# A helical minibinder against an ImmA/IrrE family metallo-endopeptidase

The binder covers a patch of β-sheet on an ImmA/IrrE family metallo-endopeptidase from a Syntrophomonadaceae bacterium. Hydrophobic side chains occupy the strands, with charged loops and a helical segment alongside. The 64-residue minibinder meets this surface with its first two helices.

Target sequence: MKPRYSFVCMRARNLHKNIMHPPAPVYDIARTVARVVYTNEPVIRDAACFYLYEHKDPCIFINMYANENRIHYSIAHEVAHIVLDHFEILKKYAQKLGIPINDKLFFWCDVPKIKPLLNALEREAEIFAAELLMPIKWLDKPRNKNDFENLRDSLGVSNQALIYRLDETGIIPRTVIKRILNGQQVGVRTPW

Starting binder: MSEEDEELLRHLANLARQIFEAYGGDEDVLVDFFDRFARKYGKNPELRRRIREAGQEVIEESRR

Co-folded model of the target and the binder:
Amino acid sequence: MKPRYSFVCMRARNLHKNIMHPPAPVYDIARTVARVVYTNEPVIRDAACFYLYEHKDPCIFINMYANENRIHYSIAHEVAHIVLDHFEILKKYAQKLGIPINDKLFFWCDVPKIKPLLNALEREAEIFAAELLMPIKWLDKPRNKNDFENLRDSLGVSNQALIYRLDETGIIPRTVIKRILNGQQVGVRTPW
Amino acid sequence: MSEEDEELLRHLANLARQIFEAYGGDEDVLVDFFDRFARKYGKNPELRRRIREAGQEVIEESRR
Repeated sequence: MKPRYSFVCMRARNLHKNIMHPPAPVYDIARTVARVVYTNEPVIRDAACFYLYEHKDPCIFINMYANENRIHYSIAHEVAHIVLDHFEILKKYAQKLGIPINDKLFFWCDVPKIKPLLNALEREAEIFAAELLMPIKWLDKPRNKNDFENLRDSLGVSNQALIYRLDETGIIPRTVIKRILNGQQVGVRTPW
Repeated sequence: MSEEDEELLRHLANLARQIFEAYGGDEDVLVDFFDRFARKYGKNPELRRRIREAGQEVIEESRR
């Protein structure tokens, strides 16, 4: 199965159509598609989705102590599995191949026999999260480190997430971003 | 068993109680959860057994 790029982008855009300004309200979005449970257990590093097949009942667990910029991307990723119907796609594909999925409760884990499908669904979740958190309409080309950091903070994402997004959209190449971020002299940190 | 393994068991048990509460106390859900976690985190047969035993204790706790 290939990633459904147009479908993924359409689903993210639908959730985004009434959001005028960054950041995307991922906690509120999560609550519209699943029950949300907060946890401090480190087995859930950032977020995880559990899905009860019997009732088609998703629940997103969110770690209360996760890094705020990392957690937004993690929540968007889990929302993707729900709104892109990944749990039901997984069940249907496994049934077609005669691979039993006997779990009442599913959480996203490695199932070796269907790894190519899992990779495609994970790629869909990555595309969805990027579209939801960093839609092109919110991406102004950063001219310097301050522009980049202000954009990053407004979006509520990590450096790495924003670098990757600006590069993949063609707004500014990764190599140029890294020069902007490293344009400060060695051993000197900007006091601000 | 190491101190790290004992800490893992405690964290898994605590998380399982939260899942149990979230999904209305379905014991089969907890059995499935601990079986999958034993496969993922159980680096040796003893730890896998201990993870499953922790799950049974959470179930028994819920019955009291």

All structures and binding effects described here are computed, not measured. Each round makes substitutions in the parent, the best binder so far.

## Helix 2 and the target's helical segment

Round 1 makes R36I and R39A. Binder Arg36 rests against target Phe107, while Arg39 has no steady partner. Predicted affinity increases, and both substitutions are kept. The binder shifts, bringing Ile36 against target Phe50 and Lys104, and Ala39 against target Trp108. Nonpolar side chains probably suit this aromatic, lysine-edged patch better than arginines, though their separate contributions are unknown.

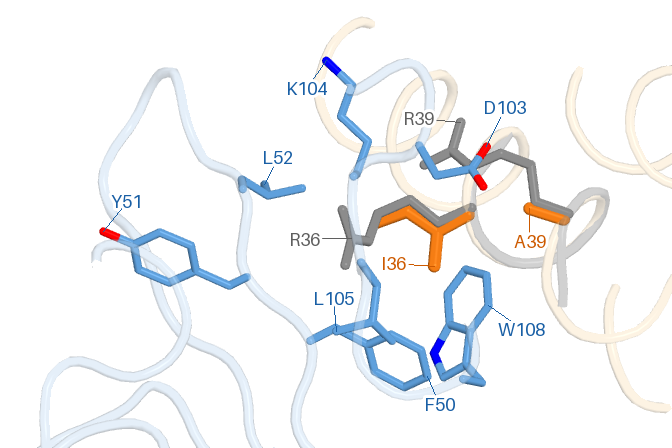
R36I and R39A, with the old binder overlaid on the new pose, old side chains gray, new ones orange, and target residues including Phe50, Lys104 and Trp108 blue. These views use one predicted model apiece and draw its polar contacts as dashes; the text follows the consensus of the predictions, so the two can differ.

## The sheet and its flanking loops

Round 2 tries Q18E and Y23Q. Binder Gln18 hydrogen-bonds to target Thr39, and Tyr23 leans on target Arg35. The modelled interface deteriorates sharply. Both new residues hydrogen-bond to those same partners, but Glu18 sits near target Glu41. Charge repulsion, loss of the aromatic ring, or both may be responsible.

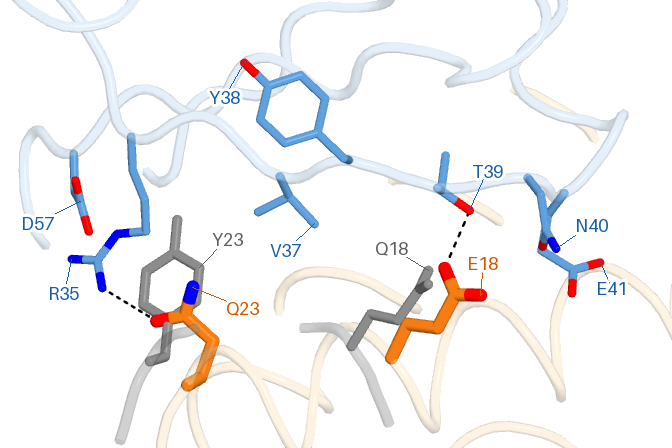
Q18E and Y23Q with target Arg35, Thr39 and Glu41.

Round 3 pairs Q18Y, again at the Thr39 contact, with F33H. Binder Phe33 covers target Phe50, Leu52, Cys59 and Phe61. The pair is predicted to be strongly deleterious. Tyr18 hydrogen-bonds to target Asn40 instead, binder Asn14 loses its bond to target Glu41, and His33 retains only Leu52 and Phe61. Disturbed hydrogen bonding and a more polar ring on the hydrophobic sheet could both contribute.

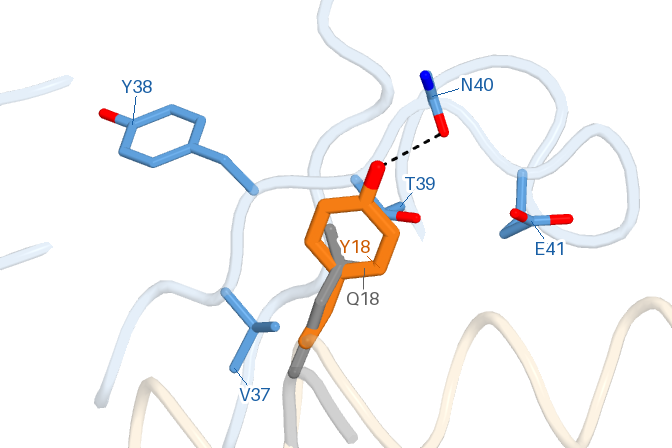
Q18Y with target Thr39, Asn40 and Glu41.

Round 4 makes H11E and Y23F. Binder His11 hydrogen-bonds to target Glu41 and touches Pro42; Tyr23 contacts target Arg35. The combination is predicted to be neutral, so the parent stays. In a shifted pose, Glu11 bonds to the backbone of target Val43, and Phe23 adds target Phe50, Leu52 and Cys59. Binder Phe33 gives up the latter two, so the changes may cancel.

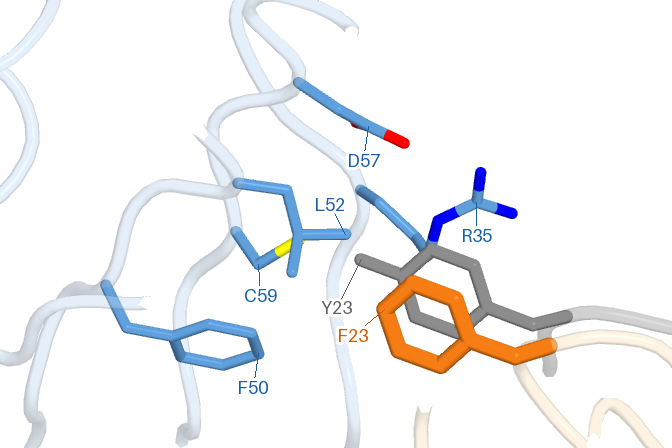
Y23F with target Arg35, Phe50, Leu52 and Cys59.

Round 5 introduces L15M and K40G. Binder Leu15 nestles among target Thr39, Ile44 and Phe61, while Lys40 lies along target Phe50 and Trp108. Predicted affinity decreases steeply, and the binder cannot be placed reliably. Methionine may fit less well than branched leucine, while glycine removes a contacting side chain and could loosen helix 2.

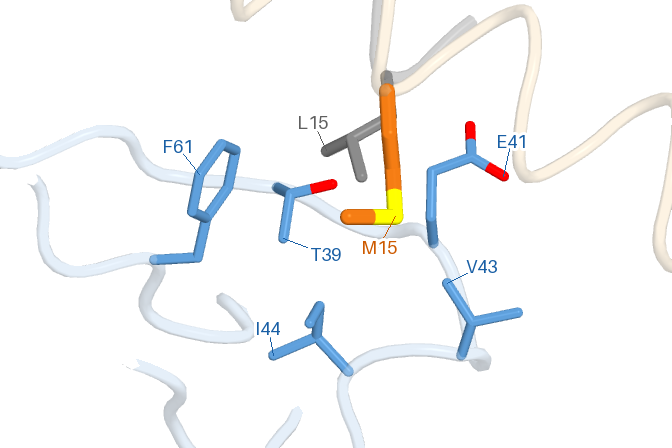
L15M with target Thr39, Ile44 and Phe61.

Round 6 makes I19H and D32E. Binder Ile19 touches target Phe61; Asp32 forms a salt bridge with target Lys104 and lies near Glu54. The modelled interface improves greatly, and this becomes the parent. His19 contacts target Val37 and Cys59. Glu32 trades the salt bridge for hydrogen bonds to target His55 and the backbone of Tyr53 and Glu54. Its extra methylene plausibly supplies the reach, despite the nearby like charge. Binder Tyr23 also gains a bond to the backbone of target Val36, so no single change can take the credit.

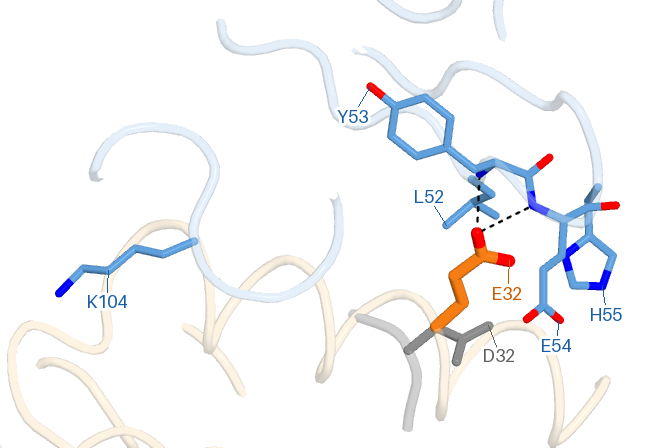
D32E with target Tyr53, Glu54, His55 and Lys104.

Round 7 tries V29I and I36F. Binder Val29 touches target His55, and Ile36 sits on target Phe50 and Leu52. These substitutions are predicted to diminish binding substantially. The pose moves, Ile29 meets target Leu52, Phe36 finds no lasting partner, and binder Tyr23 loses its backbone bond. The added bulk may not fit the parent's arrangement.

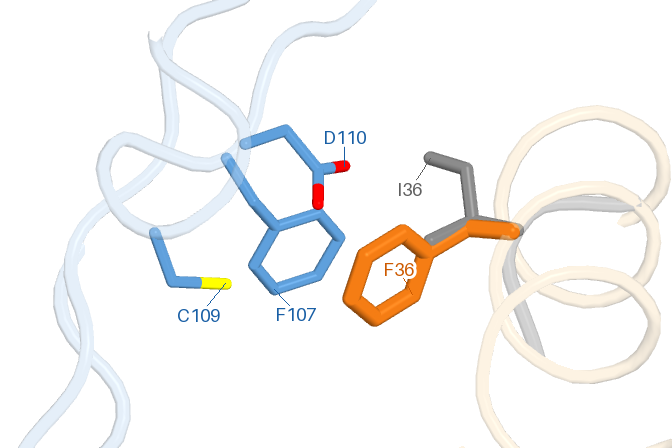
I36F with target Phe107, Cys109 and Asp110, the old binder overlaid on the new pose.

## Helix 1 along the strand and adjoining loop

Round 8 combines H19S and Y23F. Binder His19 contacts target Val37 and Cys59; Tyr23 spans target Arg35 to Val37, bonding to the Val36 backbone. Predicted affinity decreases markedly. Ser19 only grazes target Phe61, and Phe23, lacking the hydroxyl, lies against target Arg35, Leu52, Asp57 and Cys59. Y23F is tolerated in round 4, whose parent lacks the Val36 bond, so the cost here may come from losing that bond or from shrinking residue 19.

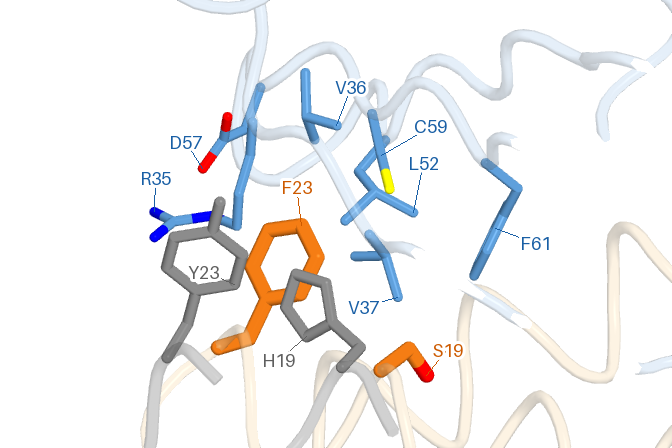
H19S and Y23F with target Arg35, Val36, Val37 and Cys59.

Round 9 makes N14D and N44L. Binder Asn14 hydrogen-bonds to target Glu41, while Asn44, in a binder loop, has no stable contact. The pair is predicted to be very harmful. Leu44 remains unengaged, and Asp14 loses the bond. Replacing a hydrogen-bond donor with a negative charge beside Glu41 is the likelier cause.

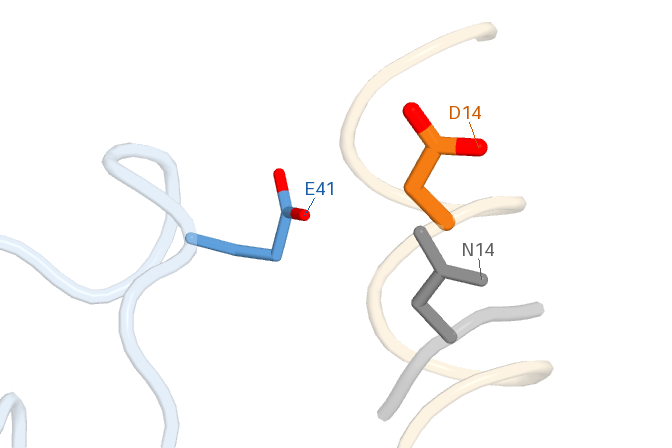
N14D with target Glu41.

Round 10 pairs L15M with D35Q. Binder Leu15 now contacts target Thr39, Glu41, Val43, Ile44 and Phe61, whereas Asp35 just brushes target Asn102. The modelled interface deteriorates considerably. Met15 loses Thr39, binder Leu12 leaves target Val43, and Gln35 has no steady partner. Together with round 5, this suggests that leucine's shape matters.

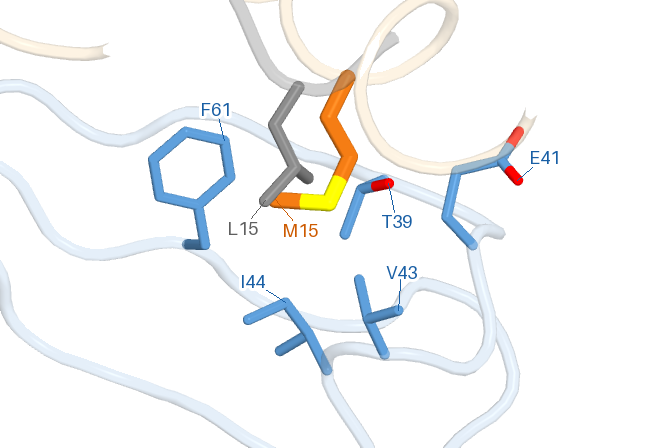
L15M with target Thr39, Val43, Ile44 and Phe61.

Round 11 puts L15W in the same pocket and adds Y41T. Binder Tyr41 rests on target Val43 and Phe50. A large decrease in predicted affinity follows, with no dependable pose to inspect. Tryptophan may overfill the pocket, and threonine may be too short to replace the ring.

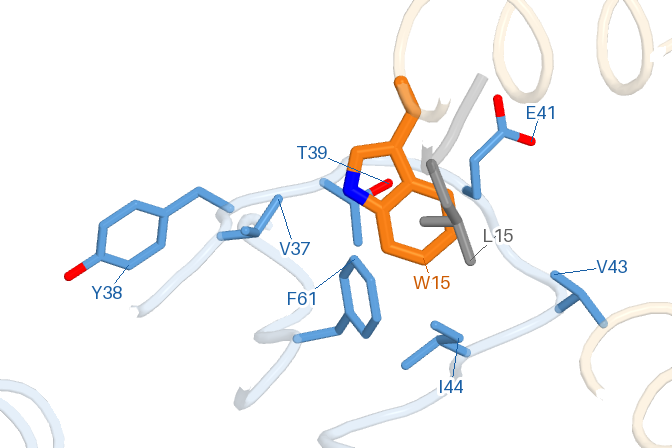
L15W with target Thr39, Val43, Ile44 and Phe61.

Round 12 makes Q18R and G42E. Binder Gln18 bonds to target Thr39, and Gly42 sits in a binder loop without a consistent contact. The result is predicted to be severely deleterious. The binder's placement is uncertain, so contacts cannot explain it. Arginine could disrupt the Thr39 bond, or the loop may need glycine's flexibility.

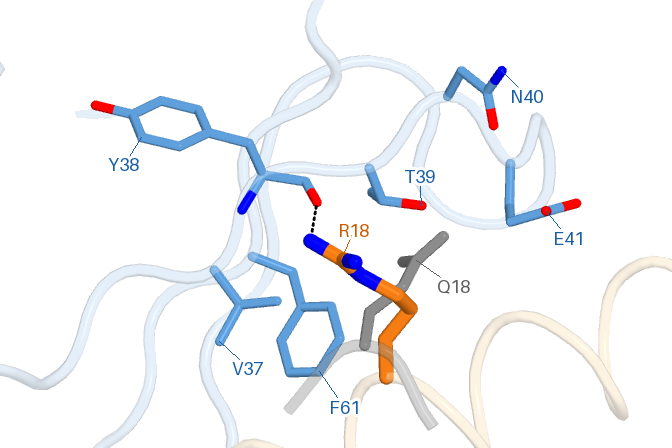
Q18R with target Thr39, Asn40 and Glu41.

## The outer loops and the hydrophobic center

Round 13 introduces H11Q and D28S. Binder His11 lies against target Pro42 and Val43, and Asp28 skims target His55. The pair is predicted to boost binding and is carried forward. Gln11 adds contact with target Glu41 and a hydrogen bond to the Val43 backbone, Ser28 bonds to His55, and binder Leu8 reaches Val43. Neutral polar side chains appear to secure both target loops.

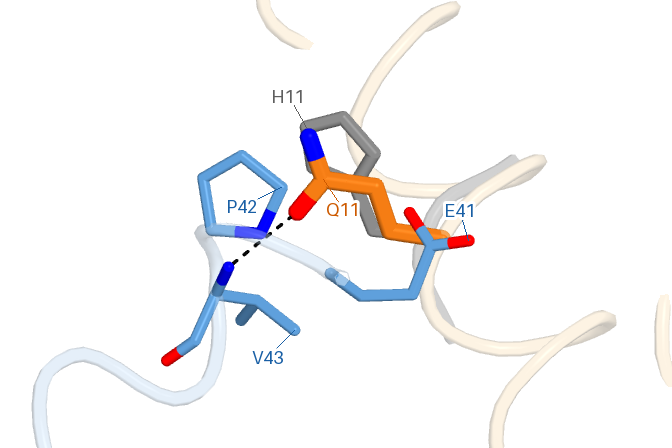
H11Q with target Glu41, Pro42 and Val43.

Round 14 tries F33M and D35N. Binder Phe33 covers target Leu52, Cys59 and Phe61; Asp35 touches target Lys104. Predicted affinity is essentially unchanged, and the parent stays. Met33 and Asn35 make only glancing contact with target Leu52 and Asn102, respectively, while binder Arg52 picks up Lys104. The contacts do not explain why so much lost packing is tolerated.

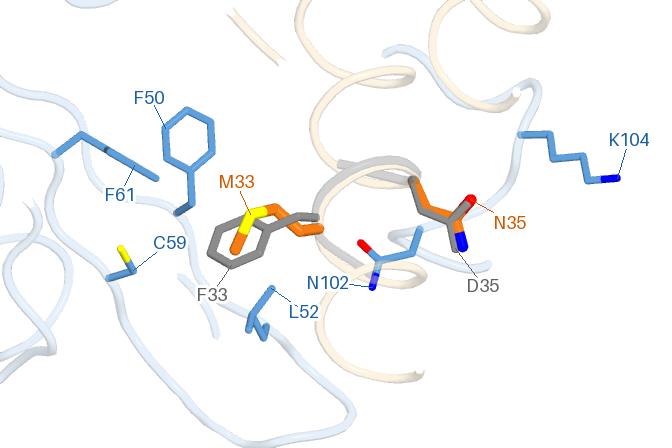
F33M and D35N with target Leu52, Phe61, Asn102 and Lys104.

Round 15 makes L15F and E32D. Binder Leu15 fills its pocket, and Glu32 hydrogen-bonds to the target loop from Tyr53 to His55. The modelled interface deteriorates badly. Phe15 keeps leucine's neighbors, but the pose shifts, binder Asn14 loses its bond to target Glu41, and Asp32 turns to target Asn102. Crowding at 15 and insufficient reach at 32 are both plausible.

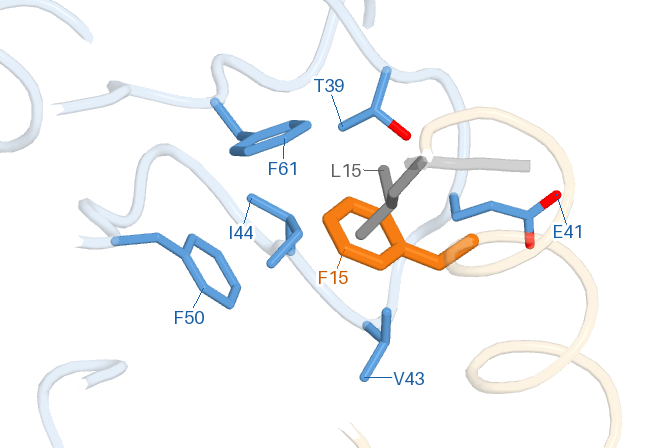
L15F with target Thr39, Glu41, Ile44 and Phe61.

Round 16 combines F33N and Y41N. Binder Phe33 sits over target Leu52, Cys59 and Phe61, and Tyr41 over target Val43 and Phe50. This is predicted to diminish binding greatly. Asn33 scarcely reaches Phe50 and Leu52, and Asn41 disengages. Since methionine is tolerated at 33, polarity there or loss of the ring at 41 may be the problem.

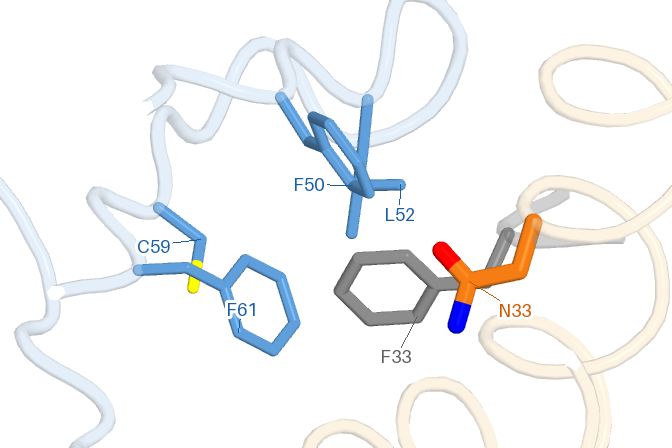
F33N with target Phe50, Leu52, Cys59 and Phe61.

Round 17 makes Q11S and H19F. Binder Gln11 lines target Glu41 to Val43, and His19 touches target Val37 and Cys59. The substitutions are predicted to be highly harmful. Ser11 keeps the Val43 backbone bond and adds one to Glu41. Phe19 leaves Val37 for target Leu52 and Phe61, and binder Tyr23 loses its bond to target Val36. Rearrangement around position 19 seems the likelier cause.

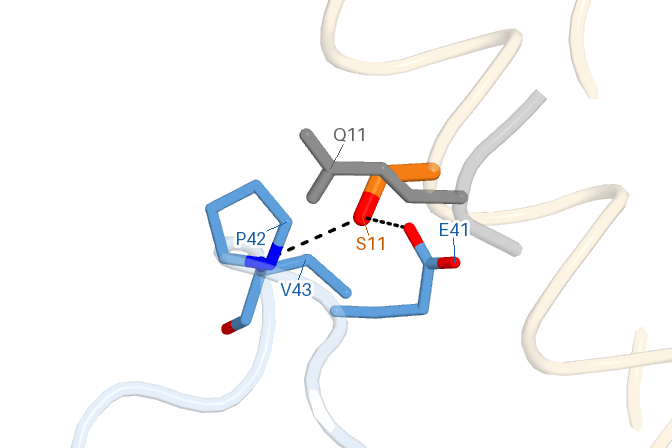
Q11S with target Glu41, Pro42 and Val43.

## The whole interface

The best design comes from round 13 and carries H11Q, I19H, D28S, D32E, R36I and R39A. Its interface is modelled with confidence, and its predicted binding is far better than the starting binder's.

Final binder: MSEEDEELLRQLANLARQHFEAYGGDESVLVEFFDIFAAKYGKNPELRRRIREAGQEVIEESRR

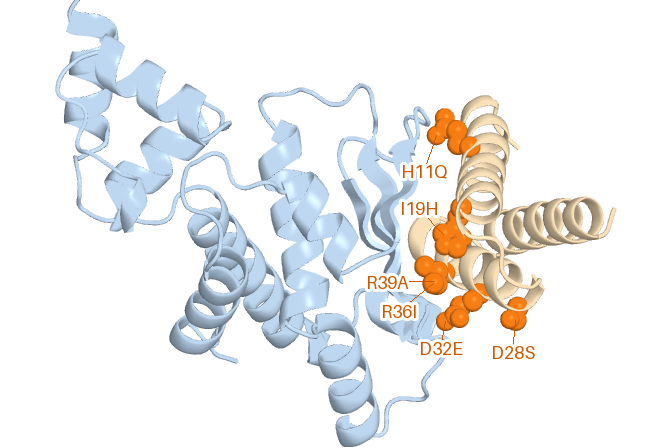
The final complex, with the target pale blue, the binder pale orange and side chains that differ from the start as orange spheres.

Because substitutions come in pairs, preferences at individual positions are inferences. On binder helix 1, the predictions favor Leu15 in the pocket by target Ile44 and Phe61, surrounded by neutral hydrogen-bonding side chains. Binder Gln11, Asn14, Gln18 and Tyr23 pair respectively with the target's Val43 backbone, Glu41, Thr39 and Val36 backbone, while binder His19 lies against target Val37.

On helix 2, they favor Ser28 and the long carboxylate of Glu32 at the target's His55 loop. Over the sheet, they favor phenylalanine or methionine at 33 and isoleucine at 36, with binder Lys40 and Tyr41 covering target Phe50.

The predictions disfavor acids at binder positions 14 and 18 near target Glu41, methionine or aromatics at 15, serine or phenylalanine at 19, extra bulk at 36, polar residues at 33 and short polar ones at 41.